Biochemist: The target is a conjugal transfer protein from the Bacillus cereus group, possibly just one domain of it. The site is a mostly helical surface, bordered by strands and a loop.

Target sequence: MSLEQAQEFINSYLAAGIATFNNRDIKYVKTFIEPNSAELKNISDYLVTLEKKGIKEDLIGADVLNVSKVSENVYNINVFSKYNISFNNGETKRFQSYNVVYQVVQKNNSILLRKNVKEDLVEKRDL

Starting nanobody: DVQLVESGGGVVQPGGSLRLSCVASGYSIEDLIMGWYRQAPGKEREKVAHILRFDITLYADSAKGRFTISRDESKNTVYLQMNSLRPEDTAAYYCRAYDNNTLNKYWGQGTLVTVSS

This is the structural model for those sequences.
Amino acid sequence: MSLEQAQEFINSYLAAGIATFNNRDIKYVKTFIEPNSAELKNISDYLVTLEKKGIKEDLIGADVLNVSKVSENVYNINVFSKYNISFNNGETKRFQSYNVVYQVVQKNNSILLRKNVKEDLVEKRDL
Amino acid sequence: DVQLVESGGGVVQPGGSLRLSCVASGYSIEDLIMGWYRQAPGKEREKVAHILRFDITLYADSAKGRFTISRDESKNTVYLQMNSLRPEDTAAYYCRAYDNNTLNKYWGQGTLVTVSS
Repeated sequence: MSLEQAQEFINSYLAAGIATFNNRDIKYVKTFIEPNSAELKNISDYLVTLEKKGIKEDLIGADVLNVSKVSENVYNINVFSKYNISFNNGETKRFQSYNVVYQVVQKNNSILLRKNVKEDLVEKRDL
Repeated sequence: DVQLVESGGGVVQPGGSLRLSCVASGYSIEDLIMGWYRQAPGKEREKVAHILRFDITLYADSAKGRFTISRDESKNTVYLQMNSLRPEDTAAYYCRAYDNNTLNKYWGQGTLVTVSS
């Protein structure tokens, strides 16, 4: 898996994730994720939280920092990403940035998300 | 195979507008990641905008607020509405289709946009 292939996947996956979060509907991201994965459940649970807190997210950007092979067809993608996040239907706004390691499976040239290996909050700043 | 034909390029003054079209054949654009790229003389080809299933859009920083990507599935066509054009937008603009299931990329031949006073 090349850096270019990883960056293309991450851009599409995160954009689909934002659509999922803001519309409260997993359909936007589901095709990017391995069927029956725990990550699908994690996202579904998160949608409940997003609705309760009136959260909307805007992806500012995401950079793939590196790709490492875990095993045959399995890779870790290390990503730095930045978001603007609003709470209580827009009453409060924050900037947040993260380092996230995504584990993906590449089969038949298709790439699917398996799980989030690591999530580190790098910066949180009130706007 | 996906075949892509761009149109709508031309010469325009700064502050002007153009609408690019990309007609696809051989596959439905609904299942593809469609996009516009551009290449200015002496520069690498760069992403301008993508549109995914369910009209999820992604823009380069240089395009945000000025350009709008859209599609019409009934015409199998993708559009790039370019407003508030600047001389630095001068480039060949290419339509790209990307099949996430095969990782295959398909390119149009390009259409030239020139922004000059």

Numbering runs sequentially along each chain, without an antibody scheme. How does the nanobody sit?

Structural biologist: All structures and outcomes here come from computation, not experiment. The binder's CDR2 lies against target N11, S12, A15, A16, A19, K27 and Y28. In CDR3, R96 and K105 form salt bridges with target E8 and E4, Y98 rests against E8, and L103 meets target N109 and I111.

Biochemist: What does I56L+T102S do to the binder?

Structural biologist: It ranks worse. I56 sits against target A15, A16, A19 and Y28, while T102 grazes target N109. Both changes remove branching near the backbone, but the variant cannot be placed reliably, so the cause is unclear.

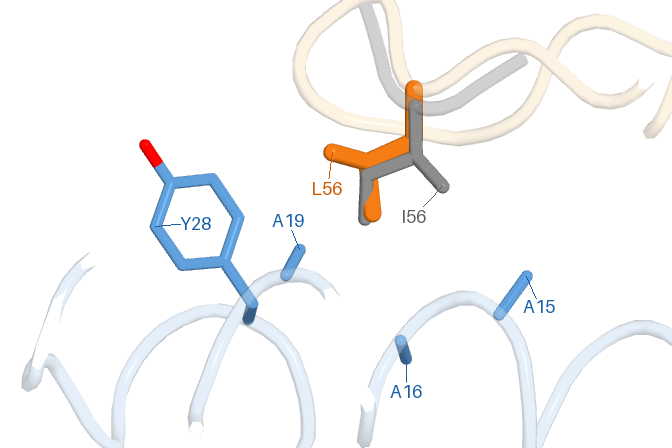
I56L near target A15, A16, A19 and Y28, with the old side chain gray, the new one orange and target residues blue. In every panel, a dashed line is a polar contact in that particular model; only those that persist from model to model count as bonds in the text.

Biochemist: And R53G+T102S?

Structural biologist: The predicted effect is negative. R53 in CDR2 only brushes target T31, and T102 is similarly peripheral, so their contacts explain little. Glycine might loosen the loop, though there is no dependable model of this complex.

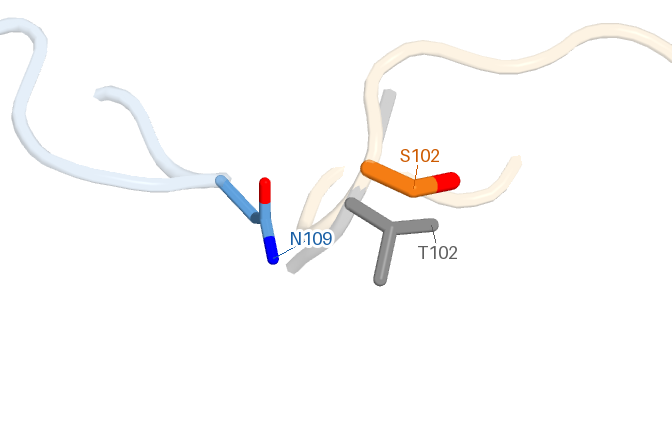
T102S beside target N109.

Biochemist: What about T102N+K105E in CDR3?

Structural biologist: That is predicted to diminish binding. Glutamate replaces the lysine paired with target E4, plausibly turning attraction into repulsion. The placement is uncertain, and asparagine at 102 may contribute too.

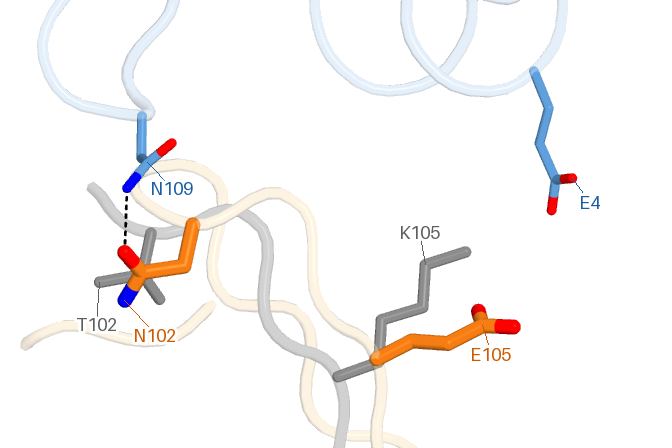
K105E and T102N with target E4 and N109.

Biochemist: How does N100L+L103Q fare?

Structural biologist: It ranks better and becomes the working design. N100 only skims target F32, N109, S110 and I111, whereas leucine settles against target F9. Position 103 moves from target N109 and I111 to Q5. The pair seems to sort the chemistry, putting a hydrocarbon beside an aromatic ring and an amide beside another amide.

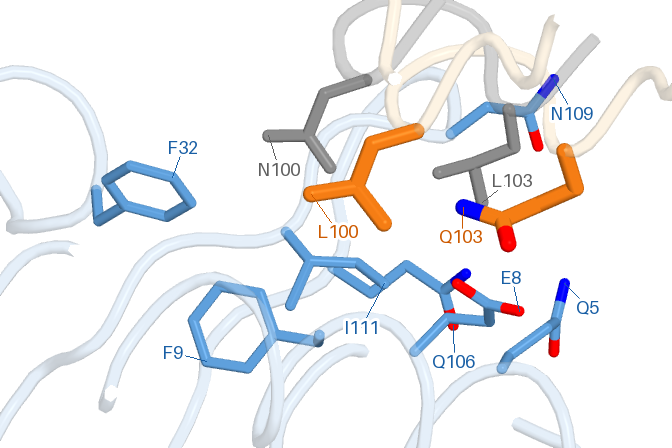
L103Q and N100L among target Q5, E8, F9, F32, N109 and I111.

Biochemist: What happens with L52I+I56V in CDR2?

Structural biologist: The pair is predicted to boost binding greatly, and both are carried forward. I52 keeps leucine's contact with target S12 and adds F32. V56, though smaller, retains target A15, A16, A19 and Y28. CDR3 gains as well: L100 reaches target I111 and makes a backbone hydrogen bond to Q5, while N101 bonds to the backbone of target N109. The whole nanobody may be seating more snugly.

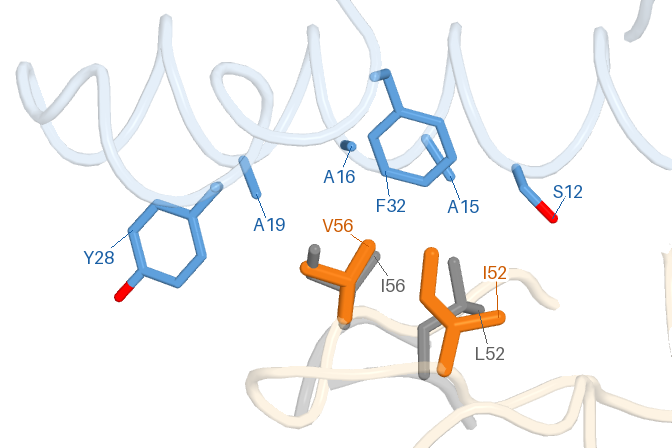
I56V and L52I against target S12, A15, A16, A19, Y28 and F32.

Biochemist: And Y98M+L100A?

Structural biologist: It ranks far lower. In the working design, Y98 lies against target E8, and L100 touches target Q5, E8, F9 and I111. No trustworthy arrangement emerges, but losing the ring and most of the leucine presumably leaves that surface poorly covered.

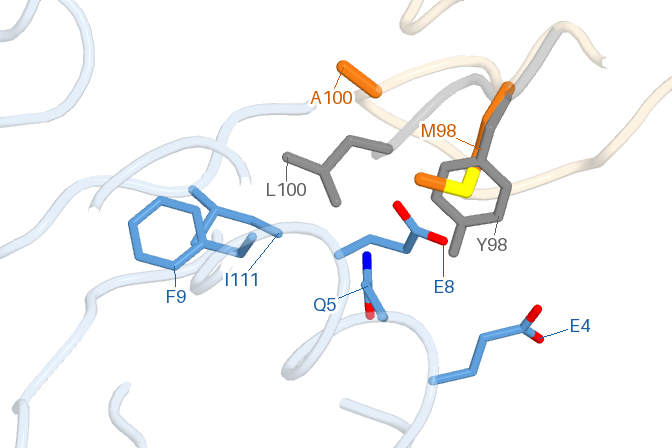
L100A and Y98M laid onto the earlier design's pose, near target Q5, E8, F9 and I111.

Biochemist: What comes of H50N+N101A?

Structural biologist: The ranking is essentially unchanged, and neither is kept. Binder position 50 grazes target E8 either way. A101 still touches target N109 but loses the hydrogen bond to its backbone, while Q103 gains one to target Q5. That may compensate, or the lost bond may matter little.

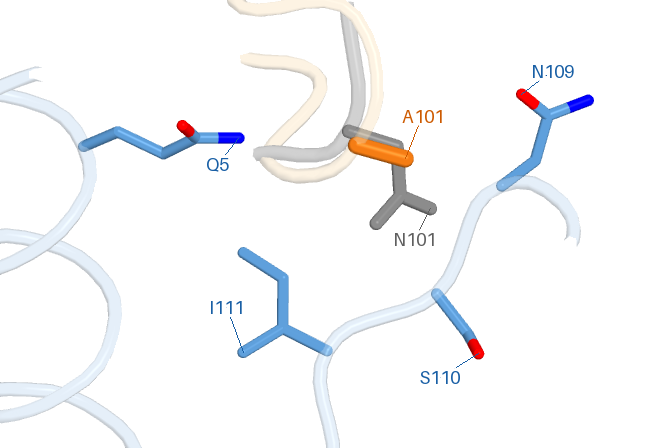
N101A near target Q5, N109, S110 and I111.

Biochemist: How about L58H+Y98K?

Structural biologist: This design is predicted to bind much worse. Binder L58 in CDR2 rests against target N11, and histidine is flatter and more polar. Lysine at 98 could in principle pair with target E8, but it lacks tyrosine's broad face. With no reliable placement, either explanation is tentative.

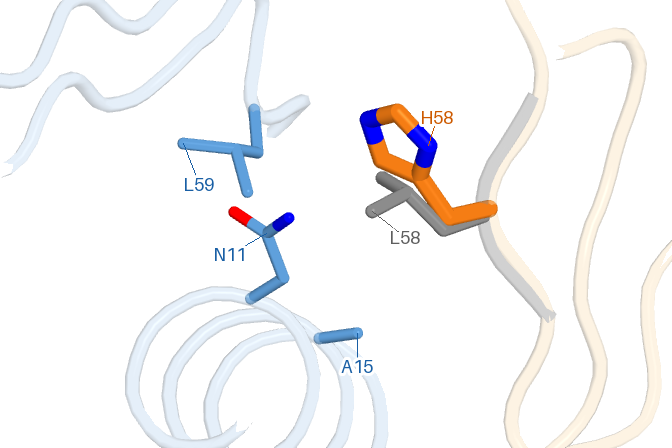
L58H laid onto the earlier design's pose, near target N11, A15 and L59.

Biochemist: What does I33V+F54Y do?

Structural biologist: It ranks higher and becomes the working design. In CDR1, I33 brushes target E8 and S12, and valine only S12. Y54 keeps phenylalanine's contacts with target K27 and Y28, adding a hydroxyl that may suit this partly polar spot. L100 trades target F9 and its bond to Q5 for F32, V56 leaves target A16, and Q103 bonds to the backbone of target N109. These mixed shifts don't single out a cause.

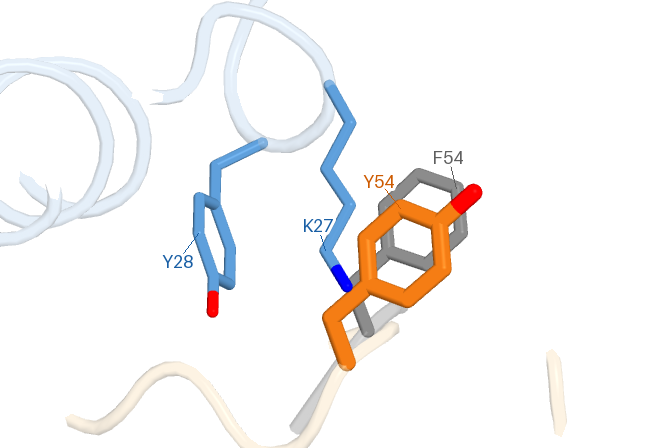
F54Y beside target K27 and Y28.

Biochemist: And Y98K+L100Y?

Structural biologist: The predicted effect is strongly negative. The changes remove the ring against target E8 and enlarge the residue lying between target E8 and F32. Crowding at 100 is conceivable, but the complex cannot be modelled with confidence, and the lysine could be responsible instead.

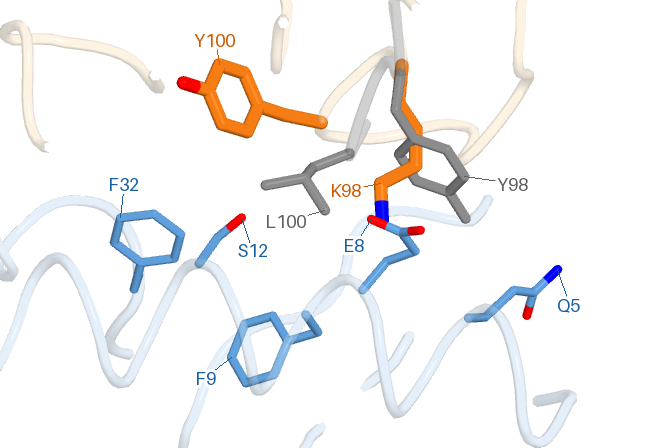
L100Y and Y98K laid onto the earlier design's pose, near target Q5, E8, F9, S12 and F32.

Biochemist: What about Y54W+Q103N?

Structural biologist: It ranks worse. Tryptophan keeps target K27 and Y28, even adding a hydrogen bond to the K27 backbone. The shorter N103 still touches target Q5 but loses the bond to N109. L100 slips from target F32 to F9, and framework K64 loses a hydrogen bond to the backbone of target L59. Those losses may outweigh the new bond.

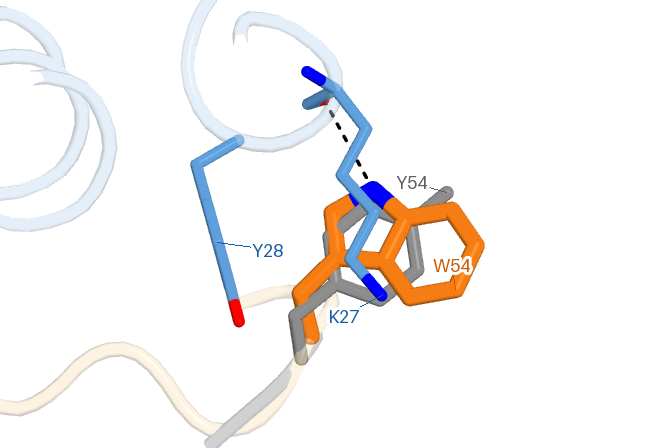
Y54W beside target K27 and Y28.

Biochemist: How does V56L+T102S compare?

Structural biologist: It is predicted to diminish binding sharply. L56 keeps target A19 and Y28 but exchanges A15 for A16, and S102 loses its light touch on target N109. Binder I52 and L100 both leave target F32, and Y54 leaves K27. Leucine's longer reach may prop the loop away from the shallow alanine patch, although serine's share is unknown.

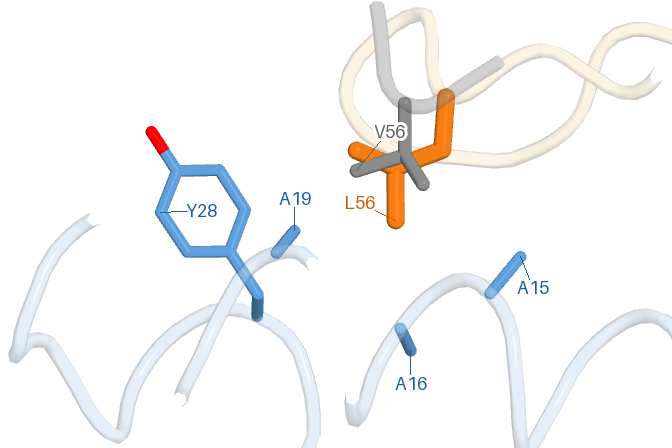
V56L against target A15, A16, A19 and Y28.

Biochemist: And Y98L+T102A?

Structural biologist: That ranks far worse. L98 still meets target E8, while A102 has no lasting partner. N101 leans against target N109 and S110, but L100 loses target F32, and the K64 and Q103 bonds to the target backbone disappear. The ring or the threonine may help hold CDR3 in position.

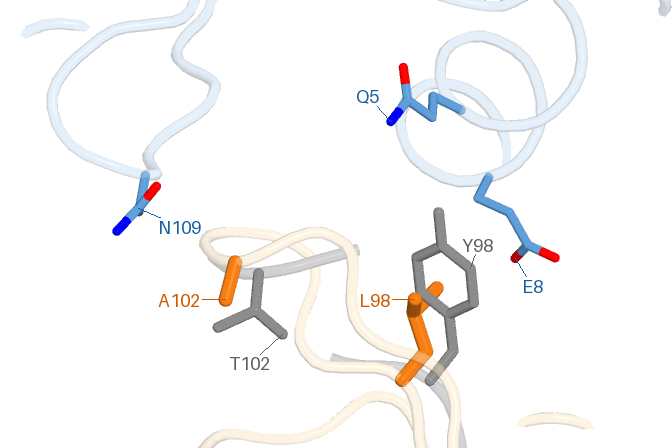
Y98L and T102A with target Q5, E8 and N109.

Biochemist: What is the effect of Y54H+L100A?

Structural biologist: It ranks much lower. Both side chains shrink, one facing target K27 and Y28, the other target E8 and F32. Reduced nonpolar coverage is a reasonable guess, but the variant's position on the target is unresolved.

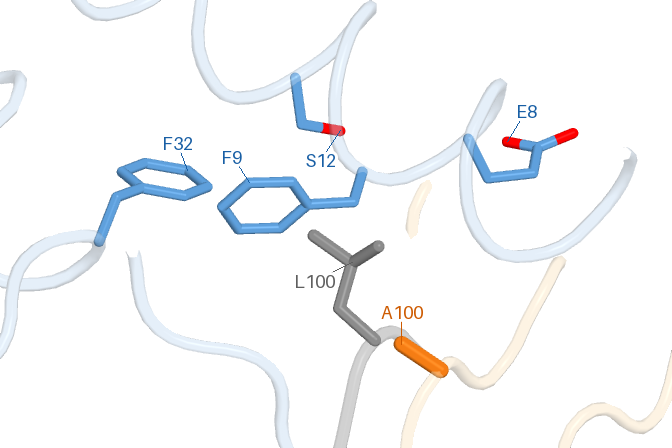
L100A near target E8, F9, S12 and F32.

Biochemist: What about L100Y+N101Y?

Structural biologist: The pair is predicted to bind far worse. Y100 keeps target F32 but loses E8. Y101 gives up asparagine's current hydrogen bond to target S110 and merely skims target N108, N109 and S110. The added bulk apparently finds no useful place to sit.

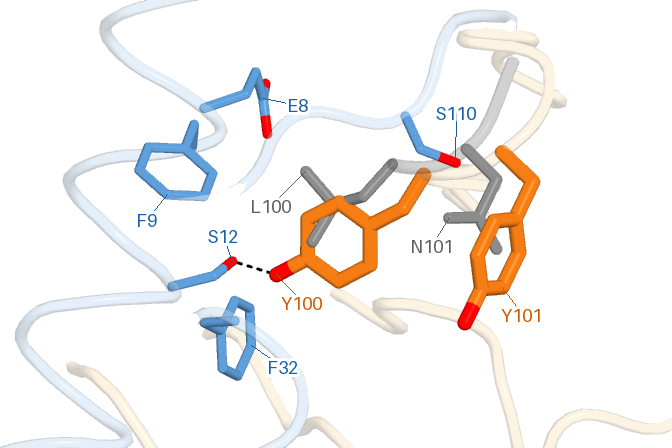
L100Y and N101Y near target E8, F9, S12, F32 and S110.

Biochemist: And L58V+Q103L?

Structural biologist: The predicted effect is negative, and large. Binder L58 spans target N11 and L59, whereas valine only grazes target A15, probably being too short. L103 touches target Q5 and N109, but its side chain cannot hydrogen-bond, and the link to the N109 backbone goes. K64 also loses its bond to target L59, and L100 leaves target E8.

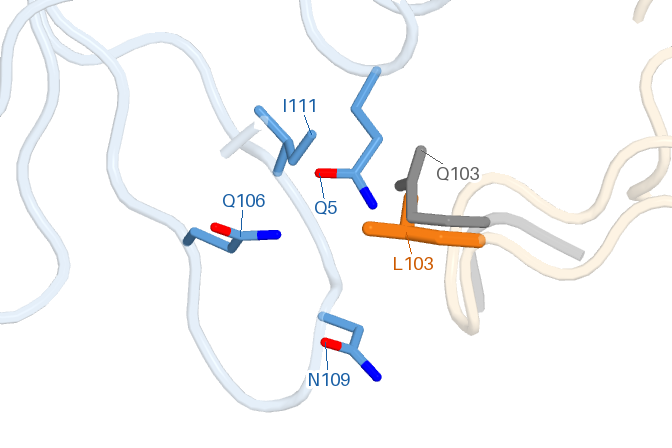
Q103L near target Q5, Q106, N109 and I111.

Biochemist: How does L58T+L100I do?

Structural biologist: It ranks lower. Like valine, threonine gives up target N11 and L59 for a faint contact with A15, and the K64 bond again disappears. I100 keeps target E8, trades F32 for F9 and makes a backbone hydrogen bond to Q5. The recurring pattern suggests that binder position 58 needs leucine's reach, though isoleucine may also cost something.

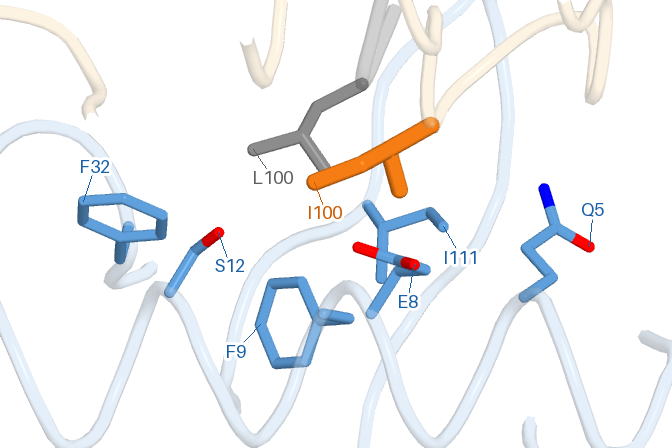
L100I among target Q5, E8, F9, S12, F32 and I111.

Biochemist: What does N104R+K105A do?

Structural biologist: It is predicted to diminish binding. Binder position 104 has no consistent target partner as either residue, and alanine at 105 removes the salt bridge to target E4. Moving the positive charge along by a residue does not seem to replace that pairing.

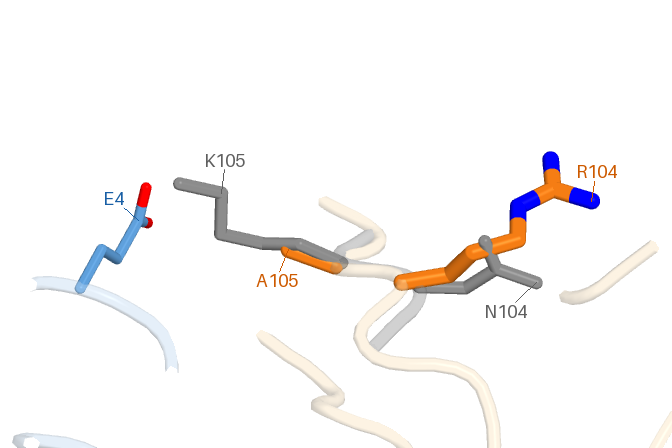
K105A and N104R with target E4.

Biochemist: Which design comes out best overall?

Structural biologist: The one carrying I33V+L52I+F54Y+I56V+N100L+L103Q. It ranks far better than the start, and its interface is predicted with confidence.

Final sequence: DVQLVESGGGVVQPGGSLRLSCVASGYSIEDLVMGWYRQAPGKEREKVAHIIRYDVTLYADSAKGRFTISRDESKNTVYLQMNSLRPEDTAAYYCRAYDLNTQNKYWGQGTLVTVSS

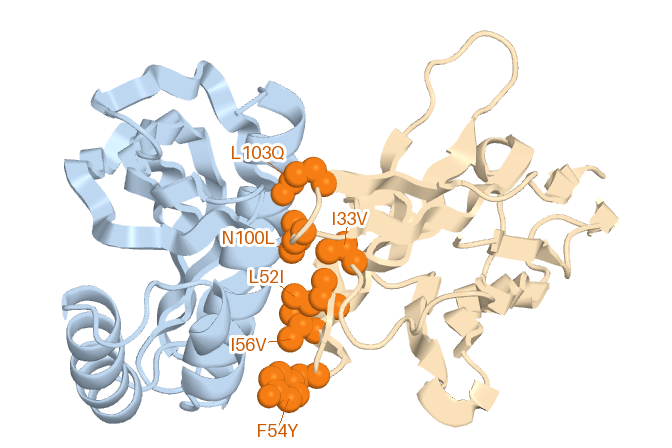
The whole final complex, with the target pale blue, the binder pale orange and side chains that differ from the start as orange spheres.

Biochemist: So what does this target want from a binder?

Structural biologist: Since the changes come in pairs, individual preferences are inferences. In CDR2, the predictions favor isoleucine at 52 against target F32, tyrosine at 54 against target K27 and Y28, compact valine at 56 over the target's alanine patch, and leucine at 58 reaching target N11 and L59.

In CDR3, they favor tyrosine at 98 against target E8, leucine at 100 between target E8 and F32, and glutamine at 103, long and polar enough to touch target Q5 and bond to the N109 backbone. Positive charges at binder 96, 105 and 64 meet target E8, E4 and D58, though only 105 is varied. Position 101 appears to tolerate a small side chain.

The predictions discourage leucine at binder 56, shorter residues at 58, losing the ring at 98, alanine or tyrosine at 100, and removing or reversing the charge at 105. Every design replacing binder T102 also ranks lower, so keeping it is prudent, even though its faint contact does not explain why.